# Mutating a minibinder against a diamine N-acetyltransferase

A phenylalanine on a helix, near a glycine-rich loop, marks the site this 73-residue minibinder is modelled to occupy on a diamine N-acetyltransferase from Bacteroidota. Every structure and change in binding described here is computed rather than measured.

Target sequence: MSVTIRRATEKDIPRTLELIQELAVYEREPDAVVVDVDELIRDGFGDNPAYGLFVAETEKEIVGIALYYFRYSTWNGKVLYLEDLIVTESERGKGYGRKLLNAILQEADEQNCRLCTWQVLDWNEPSIEFYKAIGADLDEGWINCTVKQDQYKGIYKS

Starting binder: MTEREREVAAEIKRTLEARGSRDVEIFLRNDPEKGERFMLEFYANENDDEPMELDFDSIDALVLAVLGYFQLM

Modelled complex:
């Protein structure tokens, strides 16, 4: 069964959200996904899309996605940030994720990005080792800081 | 390779082949900068014409990366 890597359309978003939820469960955060289909469509397919999306499609269904956006680094300029690279569990180990990653790297090259970057959970040793093997550099030592809306409203209103 | 390393390599090869990979090769190679490397080369499926080519410091790193491949790819 062959796979096609292509840019997503709005029709792909319900399946995209299923895959995002599947990854969240795998990453031990089953309740983390709060966006819905309508929000993803609005934010990804309007006049100023917040993200880009490739899908891996077989004859039967979409089996994988790569969702990305651009950050601006004052050190490196425009950087492609890979938010999600997902292949559904039953279709892993067939190289589809590598084809999605190649599409992401080609996009970064077309956009003249000096970097393509992503994150991996620190307990996920298999994924870390795979990423090292394909040539990624690990950049440890940065701490993510977050304030949620209910907290930051109190911070700036005080 | 040690006897343990050959046994692990054989199991990895069987696992990749059972999942649809072909032409799986695991071997040692000397790299001019890094020294001795465990190499893994394979095609992910029958339709691929471009191999995965990976190298590692140890057989244990290779095993972890194959697990990562099955979790990611």

That phenylalanine is the target's Phe130. Each step mutates the best binder so far, the incumbent, and is compared with it.

## Step 1

What follows from changing Leu67 to Glu and Met73 to Phe?

Predicted affinity is higher, and both mutations are kept. Helix residue 67 still touches target Pro126. At the binder's tip, Phe73 gives up target Tyr96 and Arg98 but reaches Leu85 and Tyr131, while binder Leu72 shifts to target Tyr26 and Val87. The ring plausibly fills this hydrophobic pocket better, though neither mutation is tested alone.

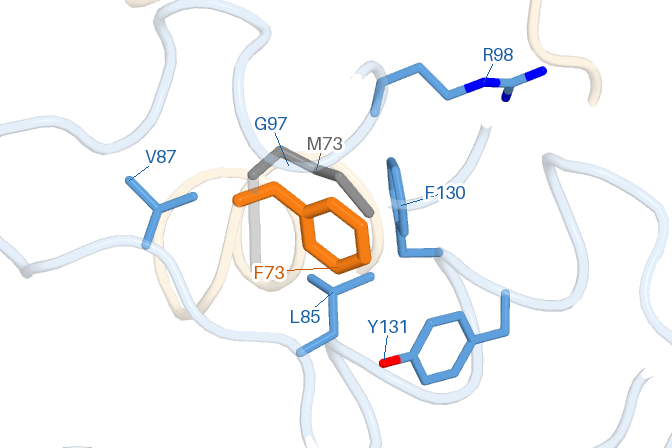
Met73 (gray) to Phe (orange), with target Leu85, Phe130 and Tyr131 in blue. Dashes in these pictures mark polar contacts in a single prediction; the discussion ignores those that don't recur across predictions.

## Step 2

How do Glu67 to Gln and Leu72 to Ile fare?

Predicted affinity is about level, so the incumbent stays. Gln67 still meets target Pro126. Ile72 trades target Tyr26 for Leu85 and keeps its backbone hydrogen bond with Val87.

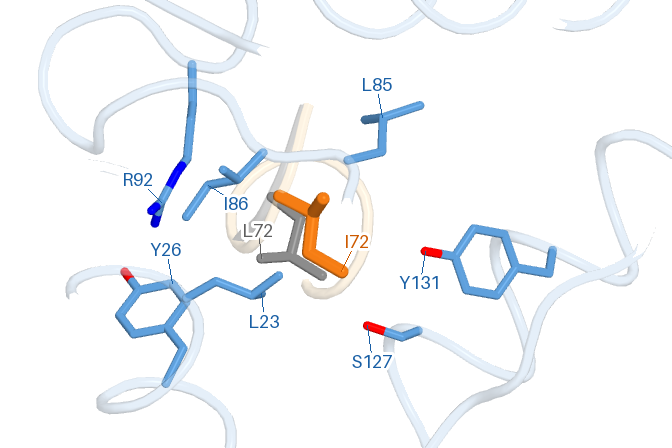
Leu72 to Ile, near target Tyr26, Leu85 and Ile86.

## Step 3

What about Met52 to Leu with Tyr69 to Leu?

The predicted loss is large. Strand residue 52 and helix residue 69 both lose target Phe130, and 69 also loses its hydrogen bond to Gly95. Leucine lacks tyrosine's ring and hydroxyl, which may matter where an aromatic surface adjoins exposed backbone.

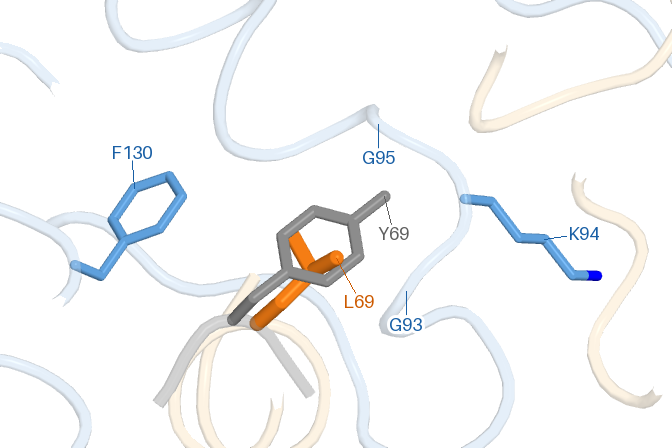
Tyr69 to Leu, beside target Gly93, Gly95 and Phe130.

## Step 4

What happens with Asn47 to Asp and Ala61 to Lys?

The prediction hardly moves, and neither is kept. Loop residue Asp47 hydrogen-bonds to the backbone of target Met1. On the helix, Lys61 meets target Glu129 but also nears Lys132, so attraction and repulsion may cancel.

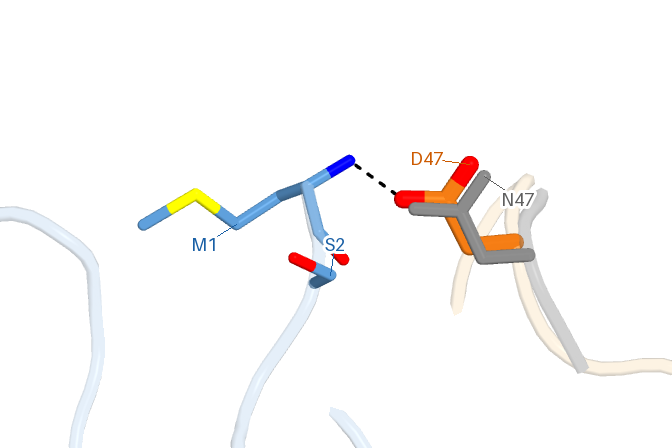
Asn47 to Asp, by target Met1 and Ser2.

## Step 5

How does the binder take Leu54 to Met and Phe73 to Gln?

Predicted affinity is far lower. Strand residue 54 exchanges target Ile134 for Phe130. Gln73 adds hydrogen bonds to the target's backbone but loses Leu85 and Tyr131, suggesting that an amide poorly replaces a ring in this pocket.

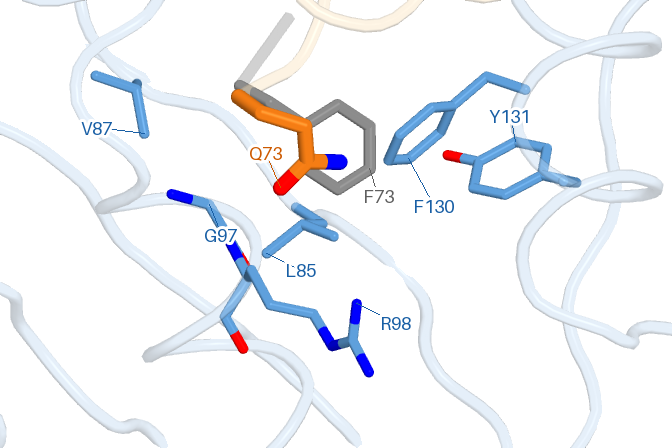
Phe73 to Gln, among target Leu85, Phe130 and Tyr131.

## Step 6

What comes of Pro51 to Leu and Asp55 to Ser?

They bring a predicted gain and join the incumbent. Loop residue 51 has no lasting target contact either way. Ser55 forms a backbone-to-backbone hydrogen bond with target Ala133, and binder Leu54 reaches Phe130. Removing a charge or a rigid proline may let the strand settle closer.

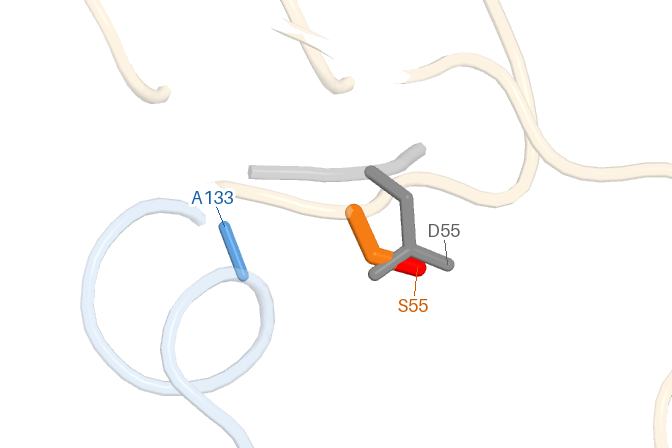
Asp55 to Ser, next to target Ala133.

## Step 7

Where do Gln71 to Leu and Leu72 to Ile lead?

They lead to a predicted loss. Leu71 still lies against target Tyr26 but cannot hydrogen-bond to it. Ile72 leaves target Tyr26 and Val87 for Ser127. Since Ile72 appears tolerated in step 2, the missing amide is the likelier cause.

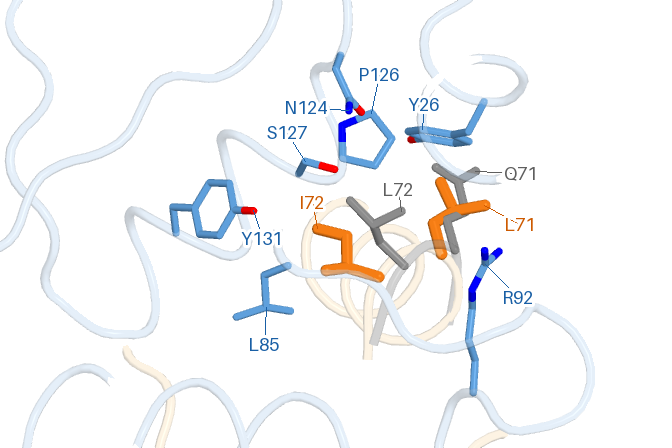
Gln71 to Leu and Leu72 to Ile, near target Tyr26, Pro126 and Ser127.

## Step 8

What do Glu50 to Asp and Leu54 to Met do?

Predicted affinity is essentially unchanged, and the incumbent stands. Loop residue Asp50 preserves the salt bridge to target Lys99, and flexible Met54 covers the same Phe130, Ala133 and Ile134 patch as leucine.

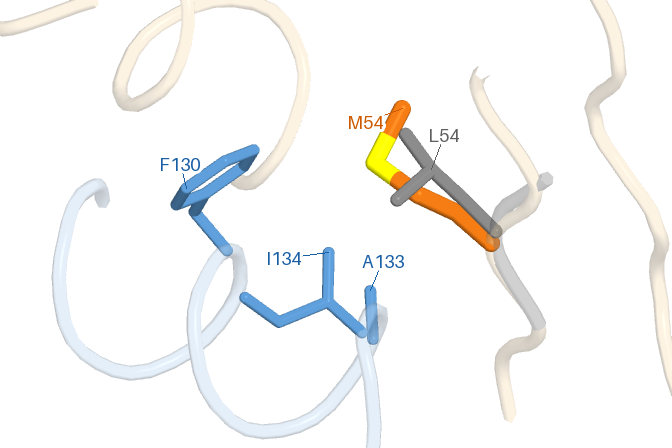
Leu54 to Met, against target Phe130, Ala133 and Ile134.

## Step 9

How do Tyr69 to Trp and Gln71 to Ile compare?

Predicted affinity is lower. Both keep their packing, but residue 69 loses hydrogen bonds to target Gly93 and Gly95, and residue 71 its bond to target Tyr26. Hydrophobic contact apparently cannot replace these polar links.

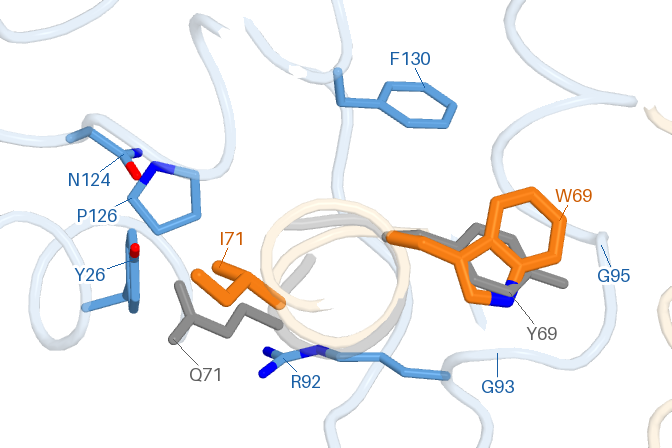
Tyr69 to Trp and Gln71 to Ile, with target Tyr26, Gly93 and Gly95.

## Step 10

What results from Met52 to Gln and Leu64 to Asp?

A large predicted loss results. The variant cannot be placed reliably, so its contacts are unknown. In the incumbent, Met52 rests on target Arg98, and Leu64 on Pro126 and Glu129, where an aspartate might be repelled.

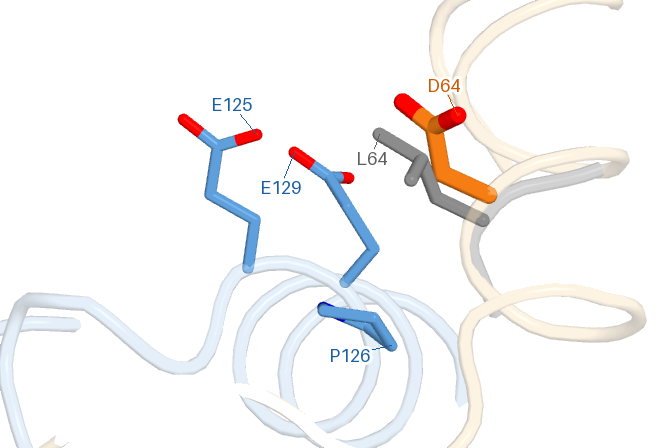
Leu64 to Asp, laid onto the incumbent's pose, near target Glu125, Pro126 and Glu129.

## Step 11

What about Asn47 to Ile with Ala65 to Tyr?

Predicted affinity falls sharply. Ile47 touches target Met1 and Ser2, and helix residue 65 swaps target Glu129 for Ala133. Binder Leu54 loses Phe130 and Ile134, and Ser55 its backbone bond, as though the tyrosine wedges the strand away.

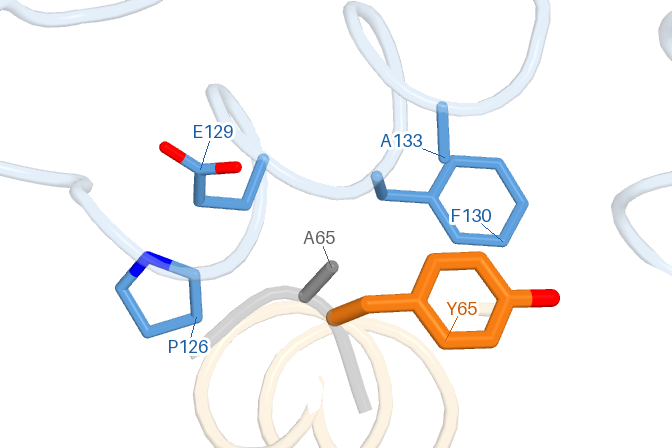
Ala65 to Tyr, facing target Glu129, Phe130 and Ala133.

## Step 12

How do Leu64 to Tyr and Ala65 to Met turn out?

Predicted affinity is much lower. Both keep their target partners, and Tyr64 adds Glu125. Yet binder Leu54, Ser55 and Gln71 lose Phe130, Ala133 and Pro126 respectively, so the extra bulk may hold the surfaces apart.

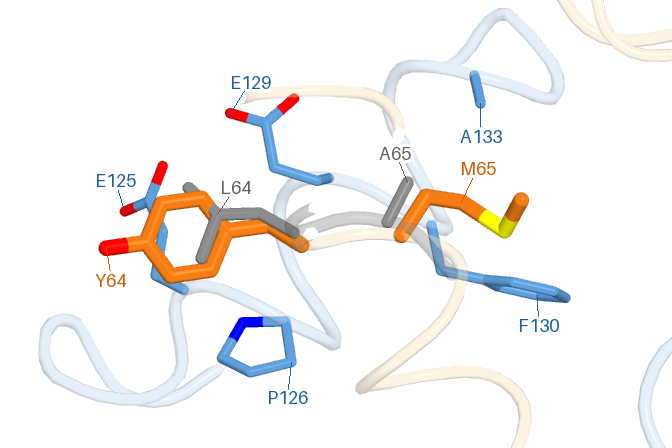
Leu64 to Tyr and Ala65 to Met, by target Glu125, Glu129 and Phe130.

## Step 13

What follows from Asp48 to Gln and Ala65 to Lys?

The predicted loss is large, and no dependable bound structure emerges to explain it. Gln48 lacks the charge that pairs this loop with target Lys99, and lysine may be too long for alanine's place against Glu129 and Phe130.

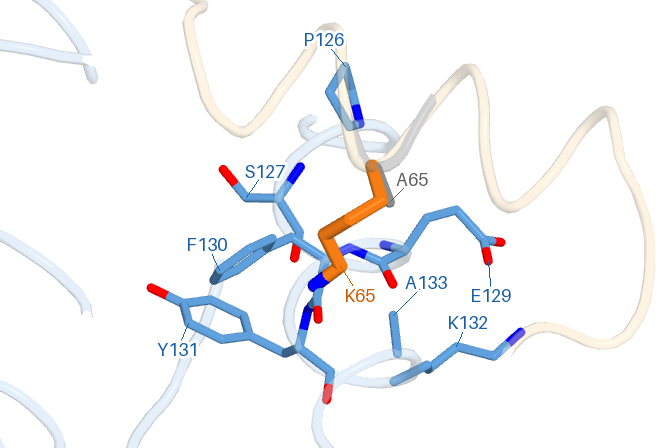
Ala65 to Lys, laid onto the incumbent's pose, near target Glu129, Phe130 and Lys132.

## Step 14

What does Ala65 to Gly do alone?

Predicted affinity is higher, making this the incumbent. Glycine only grazes target Glu129 and Phe130, but binder Leu72 gains Ile86, and Phe73 gains Arg98 and Leu101. Although glycine usually destabilizes helices, losing the methyl group seems to let this one sit closer.

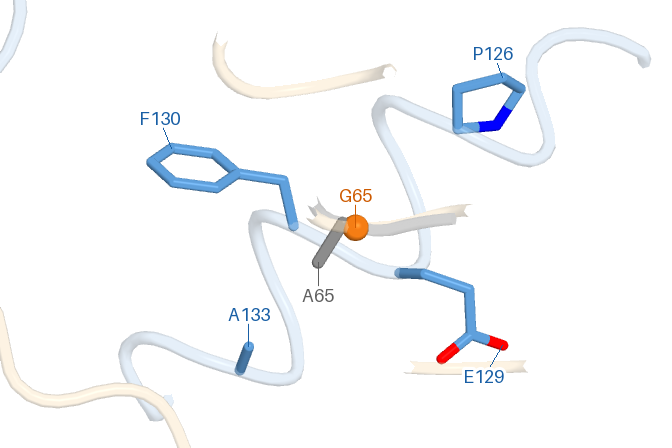
Ala65 to Gly, opposite target Pro126, Glu129 and Phe130.

## Step 15

How do Ala44 to Met and Leu54 to Ile fare?

They give a large predicted loss. Loop residue 44 moves from target Lys94 to Gly95 and Arg98, while Ile54 retains only Ala133. The binder's Asp48 salt bridge and Ser55 backbone bond disappear. Either loop crowding or isoleucine's branching near the backbone could be responsible.

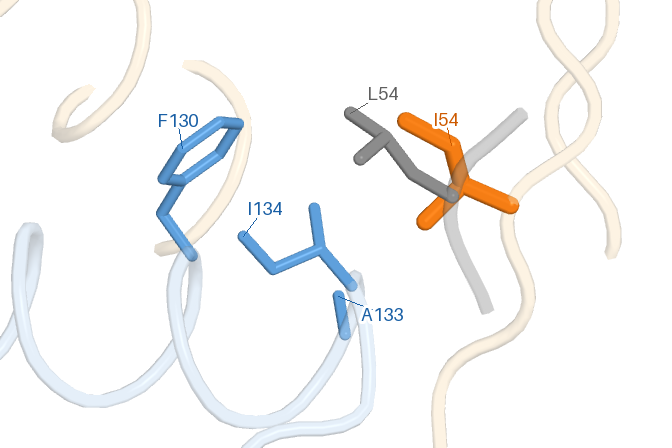
Leu54 to Ile, with target Phe130, Ala133 and Ile134.

## Step 16

What is the effect of Leu54 to Tyr?

Predicted affinity is lower. Tyrosine touches the same target residues as leucine, but binder Ser55 loses its bond to Ala133. The rigid ring may lift the strand where flexible methionine does not.

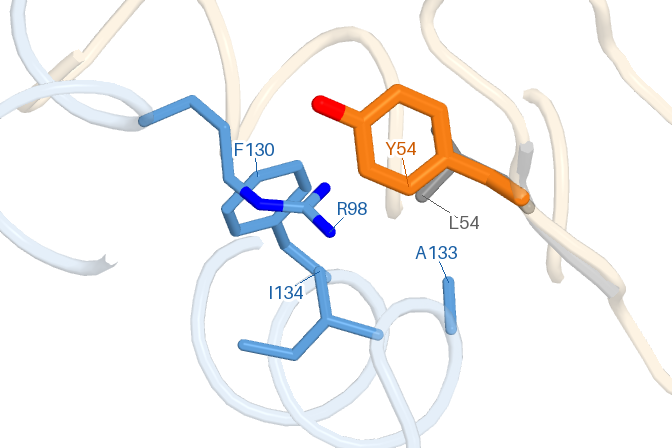
Leu54 to Tyr, near target Arg98, Phe130, Ala133 and Ile134.

## Step 17

What happens on mutating Gly68 to Trp?

The result is a predicted loss. Where this helical glycine merely brushes the target, tryptophan spreads across Tyr26, Pro126, Phe130 and their neighbors, while binder Gln71 loses Pro126. The added contact may reflect crowding more than fit.

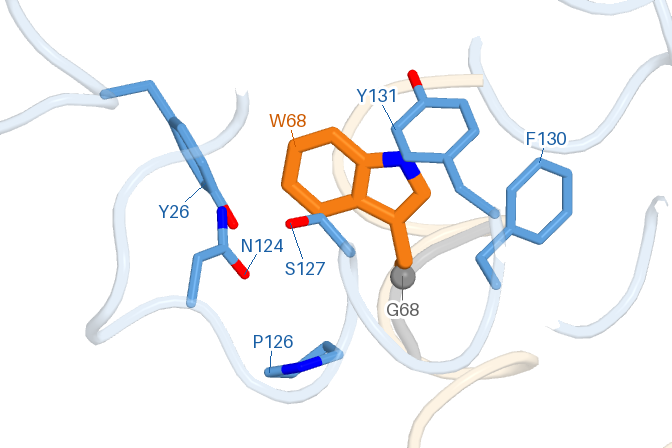
Gly68 to Trp, among target Tyr26, Pro126, Ser127 and Phe130.

## Step 18

What comes of Ala44 to Ser and Ala61 to Val?

Predicted affinity drops. Ser44 keeps target Lys94, Val61 settles against Glu129, and binder Leu72 loses Ile86. These small shifts do not clearly explain the outcome.

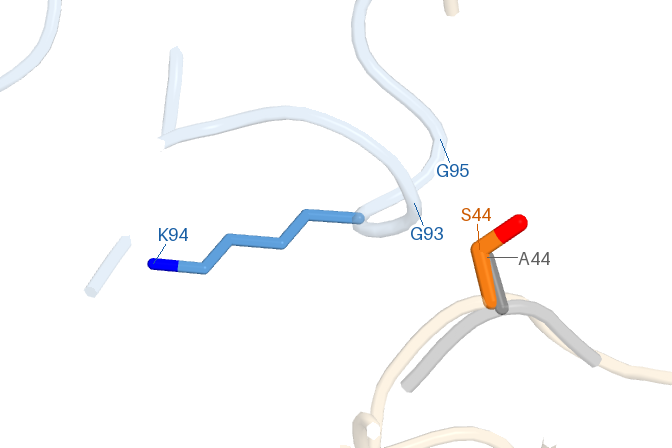
Ala44 to Ser, beside target Gly93, Lys94 and Gly95.

## What this target wants

The best design is the incumbent from step 14, with far higher predicted affinity than the start. It carries Pro51 to Leu, Asp55 to Ser, Ala65 to Gly, Leu67 to Glu and Met73 to Phe.

Final binder: MTEREREVAAEIKRTLEARGSRDVEIFLRNDPEKGERFMLEFYANENDDELMELSFDSIDALVLGVEGYFQLF

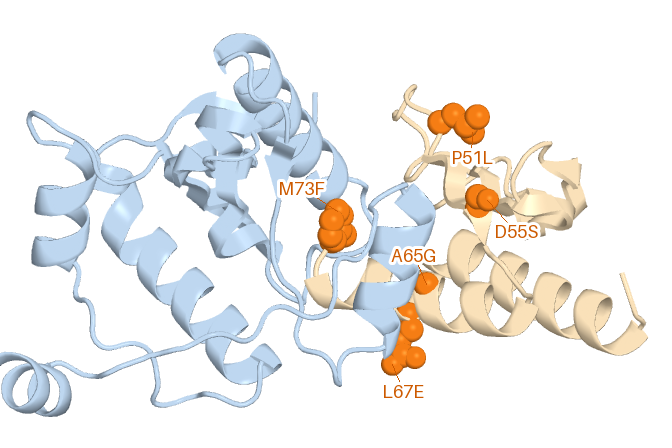
The final complex, target pale blue and binder pale orange, with side chains that differ from the start as orange spheres.

The predictions favor an aromatic residue at binder position 73, in the target pocket lined by Leu85, Phe130 and Tyr131. They favor hydrogen-bonding side chains nearby: Tyr69 for the target's glycine-rich loop and Gln71 for its Tyr26. The binder helix does best with leucine at 64 and glycines at 65 and 68, facing target Phe130.

Along the binder's strand, they favor keeping Met52 against target Arg98, leucine or methionine at 54 against Phe130, Ala133 and Ile134, and Ser55 within backbone-bonding reach of Ala133. Binder Asp48 supplies an acidic partner for target Lys99.

They disfavor bulk at 65 and 68, a ring at 54, a polar residue at 73, an acid at 64, and hydrophobic replacements at 69 and 71. Only Gly65, Tyr54 and Trp68 are tested singly, so the other preferences are inferred from paired mutations.